The target is a DUF4258 domain-containing protein from Methanomicrobia: MDYDKIKKLTKEKKILITDHAWEAIDKREISTKEVISVILNGEIIEEYKEDKPCPSSLILGFVGSRSIHVLVALCKEHIRIITTYEPDAAKWVDYRFRKKEGK

The starting binder is a 121-residue nanobody: QVQLVESGGGVVQPGRSLRLSCAASGFTDNVLQEGWYRQAPGKQRELVASIFLPDGSINYADSVKGRFTISRDNSKNTMYLQMNSLKPEDTAVYYCAKDQLTESYVLKRYWGQGTQVTVSS

The predicted pose of the binder on its target:
């Protein structure tokens, strides 16, 4: 997944926001400015090459004291913002590593 | 400053047609996507049709495919929804929406006030 291309398409404003992402932003009180800041200044922590319609990446960023995940699909000529949330400490170590389940 | 105004709603019998209009004003560059949504009483607002402006691709809800057509007239800054073969389940308030990315990288979704469509015998 080419993070430089994700940032380039974001700066070129070739962004599709899914309705699921709009619902997540509203429900979780994460602002759209925070979402864009995470995409432009964050770190890819997981990649999902099998995702449809396009491969996606989970991006970690920090805005003030908040840790935020943004799921972004990289399509040929645009990005898709799929969802966003604050990582749950029960599921994530240091906001970036998944905890083992069922052990 | 930014304004979206829907028109063309009304009461019609099943099988008839309506054409909705969404007149836009006050938008600068960088509208990313536009669309029509609807909300029936007691239900959540749902997508009806949308246009992704960078490539012009169009998406329709399955329930309206083949019956509804979204289009634009750039010279009038107006988006349309042609609704054919209307059914009672199409009864809802119809909203147009536009998503814009500002110069400071803030994504905003703007909504019109809605126009009522009622399909009943």
């Amino acid at each position: 997944m080419d993070y430089d291309k994700i940032k380039k398409l974001t700066k070129e404003k070739k962004i599709l926001i899914t309705d699921h992402a709009w619902e997540a932003i509203d429900k979780r009180e994460i602002s759209t400015k925070e979402v864009i800041s995470v995409i432009l200044n964050g770190e890819i922590i997981e990649e999902y090459k099998e995702d449809k319609p396009c491969p996606s990446s989970l991006i970690l960023g920090f805005v003030g004291s908040r840790s935020i995940h943004v799921l972004v699909a990289l399509c040929k000529e645009h990005i898709r913002i799929i969802t966003t949330y604050e990582p749950d400490a029960a599921k994530w170590v240091d906001y970036r590593f998944r905890k083992k389940e069922g052990k | 400053q930014v304004q979206l105004v829907e028109s063309g709603g009304g009461v019609v019998q099943p099988g008839r047609s309506l054409r909705l209009s969404c007149a836009a004003s006050g938008f600068t560059d960088n509208v990313l996507q536009e669309g029509w949504y609807r909300q029936a009483p007691g239900k959540q607002r749902e997508l009806v049709a949308s246009i992704f402006l960078p490539d012009g691709s169009i998406n329709y809800a399955d329930s309206v495919k083949g019956r509804f057509t979204i289009s634009r007239d750039n010279s009038k800054n107006t988006m349309y929804l042609q609704m054919n073969s209307l059914k009672p389940e199409d009864t809802a308030v119809y909203y147009c929406a536009k998503d814009q990315l500002t110069e400071s990288y803030v994504l905003k979704r703007y909504w019109g006030q809605g126009t009522q469509v009622t399909v009943s015998s």

The site spans a target strand (Ile15 to Ile17), helical residues including Asp19, Trp22, Thr32, Lys33 and Ile36, and loops bearing Lys13, Lys14, Glu77 and His78. The nanobody meets it mainly through three binding loops, CDR1 to CDR3. Numbering runs sequentially along each chain, without an antibody scheme. All structures and binding effects here are computed, not measured.

## Candidate 1: F52V and T102D

The binder's Phe52, in CDR2, rests against target Ile15, Leu16 and His78, while Thr102 in CDR3 grazes target Lys13. Is complex formation favoured or disfavoured by F52V with T102D?

It is predicted to be disfavoured, so the starting design stays. No reliable pose emerges. Valine may be too small to replace the ring, but the two edits' effects cannot be separated.

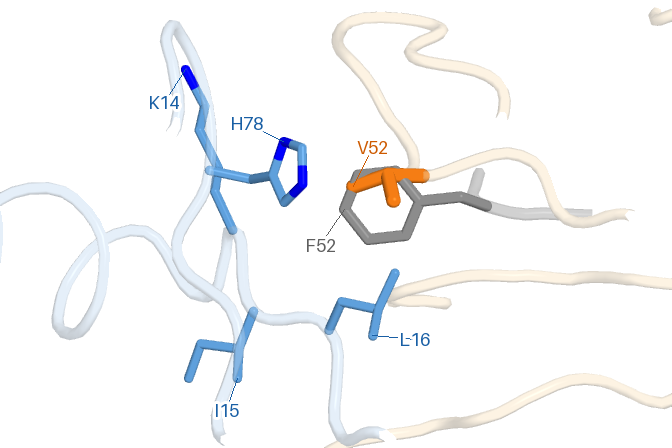
F52V beside target Lys14, Ile15, Leu16 and His78, with the old side chain gray, the new one orange and target residues blue. Dashes in these pictures mark polar contacts in a single prediction; the description keeps to bonds found in a majority of the models.

## Candidate 2: D99G and R109F

In CDR3, Asp99 hydrogen-bonds to target Trp22, Arg109 forms a salt bridge with target Asp19, and both lean on that tryptophan. How do D99G and R109F together change affinity?

They lower predicted affinity, and neither is kept. The variant cannot be placed on the target with confidence. Removing two polar partners at once is a plausible cause.

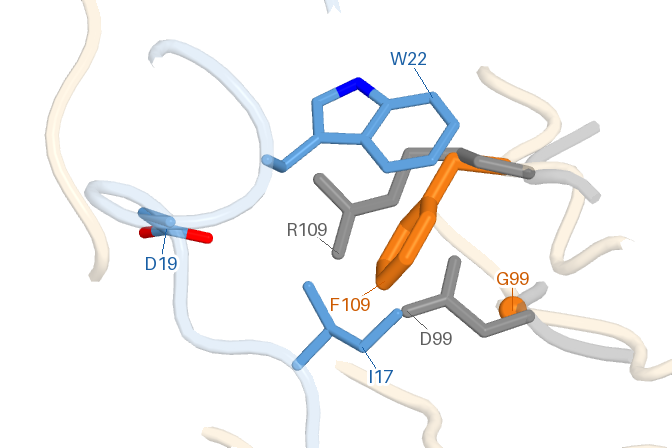
D99G and R109F near target Ile17, Asp19 and Trp22.

## Candidate 3: L107I

Leu107 in CDR3 sits among target Ile17, Trp22, Thr32 and Ile36, its backbone hydrogen-bonded to Thr32. What does L107I do to the binder's affinity?

It raises predicted affinity greatly, making this the best design so far. Ile107 keeps the backbone bond and trades target Ile36 for Ile15, from which the binder's Leu32 eases away. Isoleucine is the same size as leucine but branches nearer the backbone, a shape that probably fits this largely hydrophobic patch better.

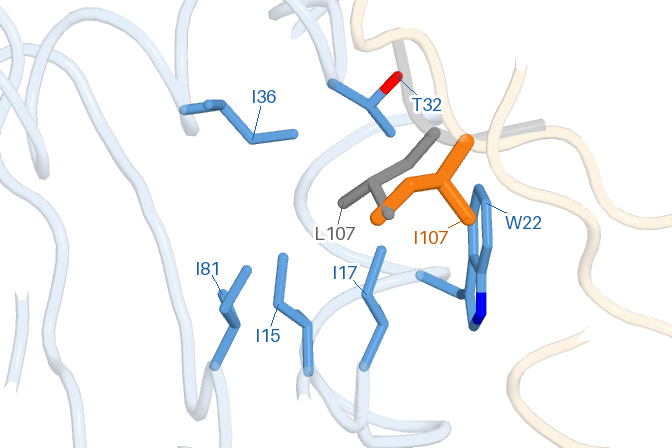
L107I among target Ile15, Ile17, Trp22, Thr32 and Ile36.

## Candidate 4: Q33Y

Gln33 in CDR1 hydrogen-bonds to the backbone of target Ile17 in the starting design, but now only brushes Leu16 and Ile17. Is the Q33Y variant worse at binding than the best design so far?

No, it is predicted to be better, and Q33Y is carried forward. Tyr33 makes only glancing contact with target Asp19, while the binder's Tyr105 gains contact with target Thr10. The benefit may be indirect, since these contacts do not clearly explain it.

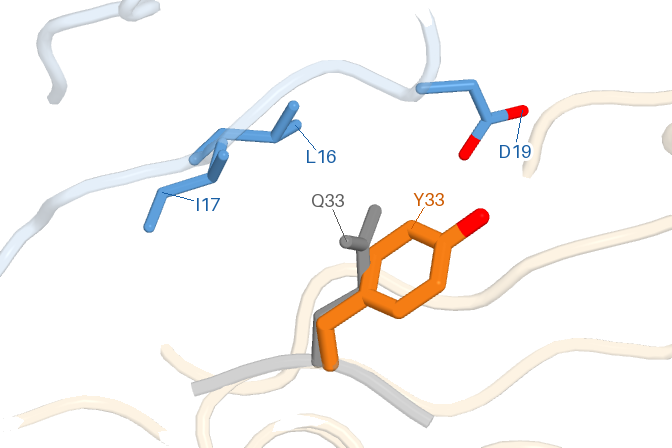
Q33Y beside target Leu16, Ile17 and Asp19.

## Candidate 5: D55V and S104E

Asp55 in CDR2 skims target His78, and Ser104 in CDR3 has no lasting target contact. Is binding preserved with D55V and S104E?

Predicted binding is preserved and improved, so both edits stay. Val55 lies against target Glu77, Glu104 just reaches target Lys33, and the binder's Tyr105 gains backbone hydrogen bonds to target Thr32 and Lys33. Removing a negative charge near a glutamate could help, as could adding one near a lysine, but neither edit is tested alone.

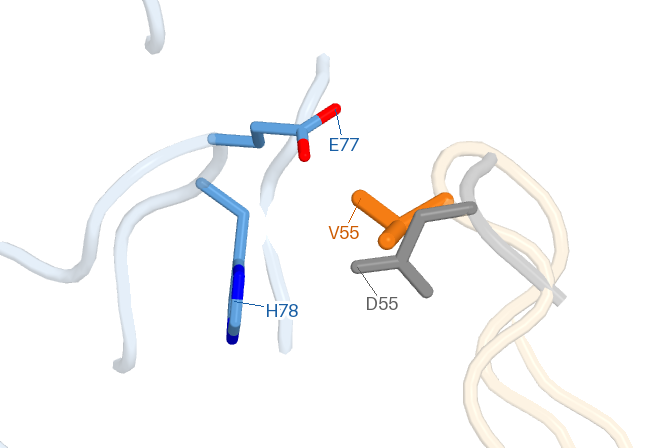
D55V next to target Glu77 and His78.

## Candidate 6: L32E and D99W

Leu32 in CDR1 lightly touches target Lys13 and Ile15, and the binder's Asp99 holds its hydrogen bond to target Trp22. Do L32E and D99W favour or disfavour complex formation?

They strongly disfavour it in the prediction and are dropped. Glu32 settles against target Lys13. Trp99 still touches target Trp22, but without the hydrogen bond. Despite new contacts elsewhere, the binder's framework Tyr37 loses its packing against target Asp19, and its Tyr105 leaves target Lys11 and Lys13. Bulk at position 99 may unsettle the interface, though L32E could contribute.

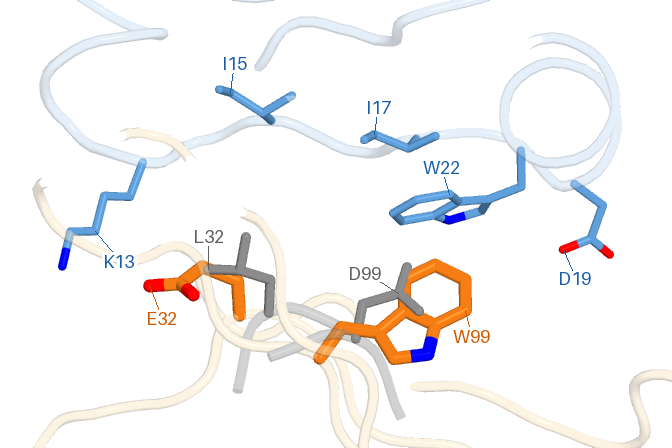
L32E and D99W with target Lys13, Ile15, Asp19 and Trp22.

## Candidate 7: R109W

The binder's Arg109 pairs its positive charge with target Asp19 and lies against Trp22. How does R109W change affinity?

It is expected to lower it sharply, and arginine stays. There is no dependable pose to inspect. Tryptophan offers a broad surface but no charge, so losing the salt bridge is a likely cause.

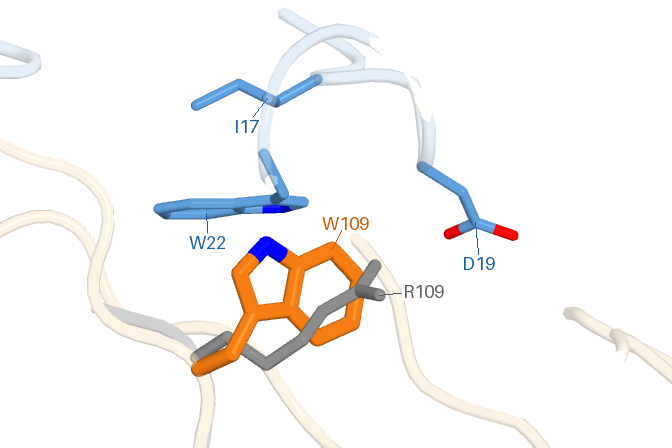
R109W laid onto the earlier design's pose, near target Ile17, Asp19 and Trp22.

## Candidate 8: P54Y

Pro54 in CDR2 rests on target Lys14. What does P54Y do to affinity?

It lowers computed affinity greatly and is set aside. Tyr54 still meets Lys14, and the binder's Tyr33 gains target Leu16, but its Tyr105 loses the backbone bond to target Lys33. The local contacts explain little. Proline's rigid ring may hold CDR2 in a useful shape, or tyrosine may be too large here.

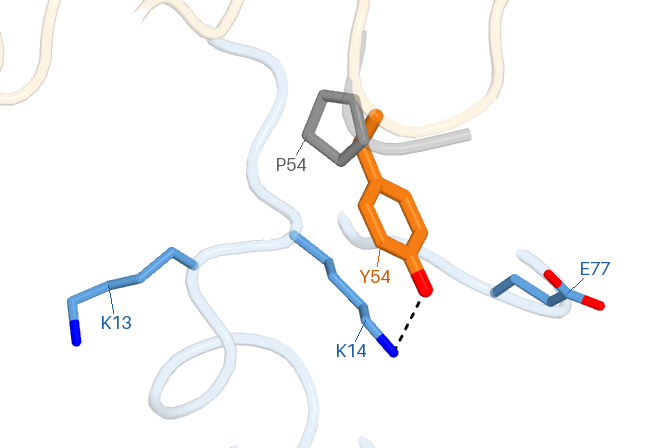
P54Y near target Lys13, Lys14 and Glu77.

## Candidate 9: V106W and I107F

In CDR3, Val106 touches target Lys33, and Ile107 nestles among target Ile15, Ile17, Trp22 and Thr32. Is the variant with V106W and I107F worse at binding than the best design so far?

Yes, it is predicted to be worse, and neither edit is kept. Trp106 adds target Ser31 and Phe107 retains isoleucine's partners, while the binder's Tyr105 loses target Lys11. The larger rings may fit less comfortably, though either edit could be responsible.

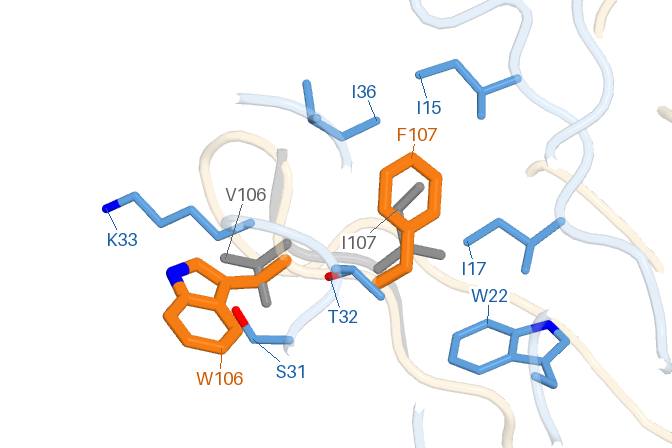
V106W and I107F among target Ile15, Ile17, Trp22, Ser31, Thr32 and Lys33.

## Candidate 10: V106I

The binder's Val106 lies against Lys33 on a target helix. Is binding preserved in the V106I variant?

Yes, predicted binding is essentially preserved, and with no gain, valine stays. Ile106 makes the same contact, so its extra carbon seems to add little. The binder's Tyr105 again loses target Lys11, suggesting that this contact is dispensable.

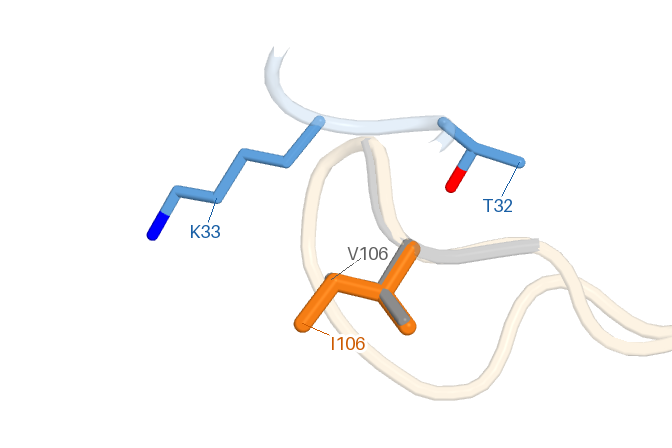
V106I beside target Thr32 and Lys33.

## Candidate 11: Y105W

Tyr105 in CDR3 spreads across target Lys11, Lys13, Ile36 and Leu40, and its backbone bonds to Thr32 and Lys33. Is complex formation favoured or disfavoured by Y105W?

Neither; modelled formation is about the same, and tyrosine remains. Trp105 keeps all these interactions and adds packing against target Ile15 and Lys33, while the binder's Val106 loses touch with that lysine. The gains and the loss may cancel, and either ring appears to suit this surface.

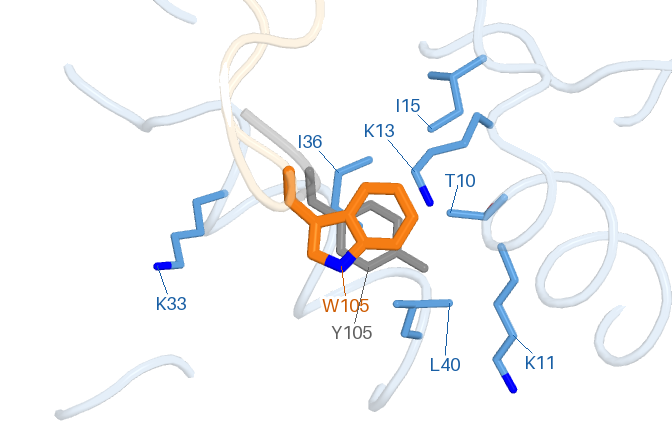
Y105W among target Lys11, Lys13, Ile15, Lys33, Ile36 and Leu40.

## Candidate 12: F52T

The binder's Phe52 now covers target Lys14, Ile15, Leu16 and His78. How does F52T change affinity?

It lowers predicted affinity steeply and is not kept. Thr52 reaches only Leu16. The binder's Leu32 and Tyr33 pick up contacts, but its Tyr105 loses some, including the backbone bond to target Lys33. A small polar side chain probably cannot replace the ring's broad nonpolar face.

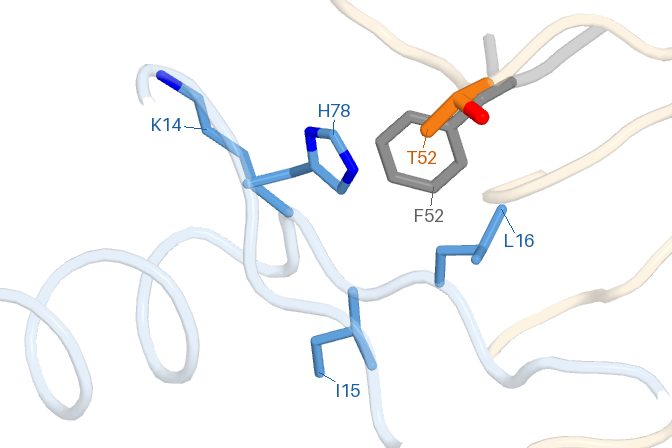
F52T facing target Lys14, Ile15, Leu16 and His78.

## Candidate 13: R109M

The binder's Arg109 offers both a charge to target Asp19 and a long side chain to target Trp22. What does R109M do to affinity?

It lowers it greatly in the prediction, so arginine is retained. No trustworthy pose results. Methionine is long and flexible but neutral, and since it fares poorly just as tryptophan does, arginine's charged tip is probably what matters.

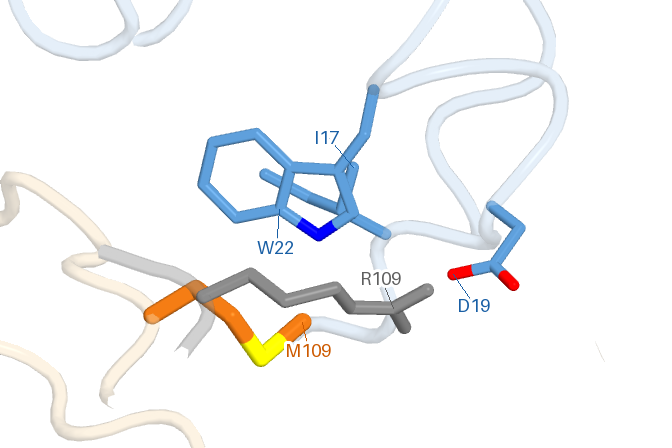
R109M near target Ile17, Asp19 and Trp22.

## Candidate 14: V106L

The binder's Val106 has target Lys33 as its steady partner. Is the V106L variant worse at binding than the best design so far?

No, it is predicted to be equivalent, and valine stays. Leu106 keeps the contact, and the binder's Glu103 gains a salt bridge to the same lysine without evident benefit. Position 106 seems indifferent to branching among these aliphatic side chains.

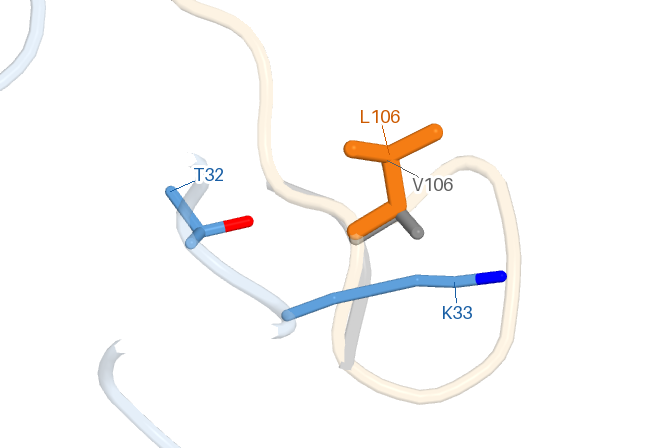
V106L beside target Thr32 and Lys33.

## Candidate 15: D99F

The binder's Asp99 both touches target Trp22 and hydrogen-bonds to it. Is binding preserved in the D99F variant?

No, predicted binding is much reduced, and the edit is dropped. Phe99 touches Trp22 but cannot form the bond. The binder's Arg109 gains a salt bridge to target Asp26, yet its Tyr37 and Tyr105 lose the same packing as in candidate 6. The repetition suggests that position 99 needs a small hydrogen-bond acceptor and accommodates rings poorly.

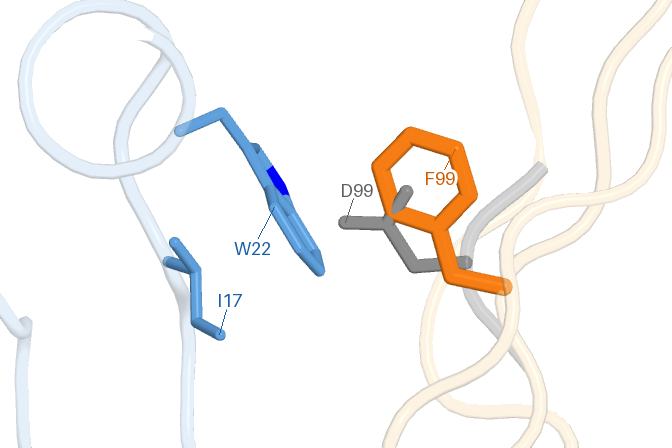
D99F next to target Ile17 and Trp22.

## Candidate 16: F52R

The ring of the binder's Phe52 lies across target Ile15 and Leu16, and also meets Lys14 and His78. How does F52R change affinity?

It is expected to lower it severely, so phenylalanine stays. The pose is too uncertain to read contacts from. Size alone seems insufficient, and a positive charge probably suits neither the hydrophobic strand nor the nearby lysine.

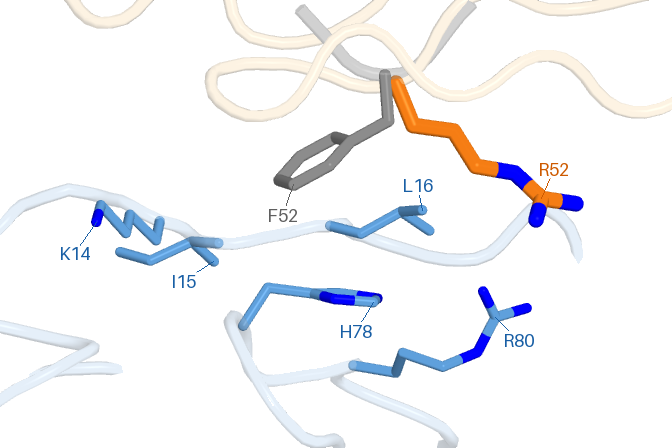
F52R laid onto the earlier design's pose, near target Lys14, Ile15, Leu16, His78 and Arg80.

## Candidate 17: L32T and V55I

The binder's Leu32 grazes target Lys13 and Ile15, and its Val55 rests on target Glu77. How do L32T and V55I together change affinity?

They lower predicted affinity, and neither is kept. Thr32 remains a marginal contact for the binder, and Ile55 adds target His78. In CDR3, Glu103 gains a salt bridge to target Lys13, but Tyr105 loses its backbone bonds and Val106 leaves target Lys33. That looser hold on the helix may explain the result, though it cannot be assigned to either edit.

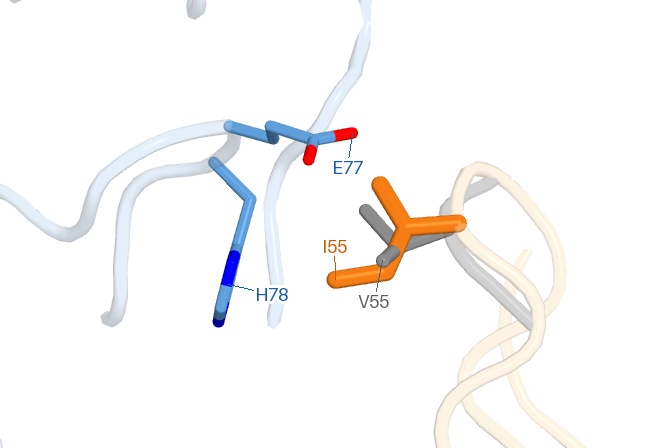
V55I next to target Glu77 and His78.

## The best design overall

Candidate 5 ranks highest. It carries Q33Y, D55V, S104E and L107I, and is predicted to bind far better than the start, with a confidently modelled interface.

Its sequence is: QVQLVESGGGVVQPGRSLRLSCAASGFTDNVLYEGWYRQAPGKQRELVASIFLPVGSINYADSVKGRFTISRDNSKNTMYLQMNSLKPEDTAVYYCAKDQLTEEYVIKRYWGQGTQVTVSS

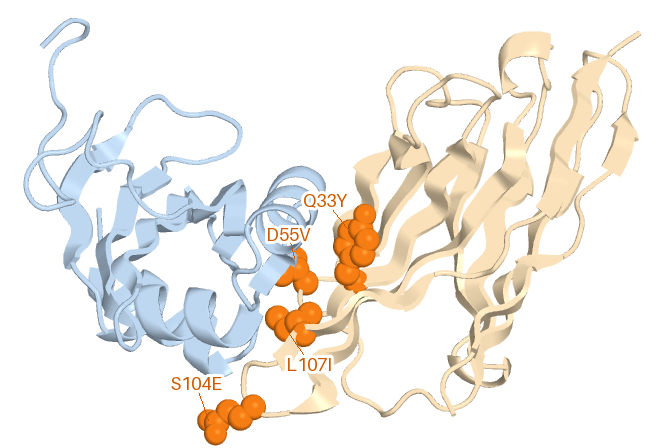
The whole final complex, with the target pale blue, the binder pale orange and the side chains that differ from the start as orange spheres.

## What this target wants

The predictions favour a binder that combines well-fitted hydrophobic side chains with specific polar partners. Isoleucine at binder position 107 suits the patch around target Ile15, Ile17 and Trp22, while phenylalanine at 52, with proline at 54, covers the strand and neighbouring loops. The binder's Asp99 supplies a hydrogen bond to target Trp22, and its Arg109 and Tyr37 engage target Asp19, although Tyr37 is never varied.

On the binder, tyrosine is also preferred to glutamine at 33, and Val55 and Glu104 are favoured as a pair. Position 105 accepts tyrosine or tryptophan, with its backbone bonded to the target helix, and 106 accepts valine, isoleucine or leucine.

The predictions argue against small or positively charged side chains at 52, tyrosine at 54, aromatic rings at 99, neutral replacements at 109, and large rings at 106 and 107 together.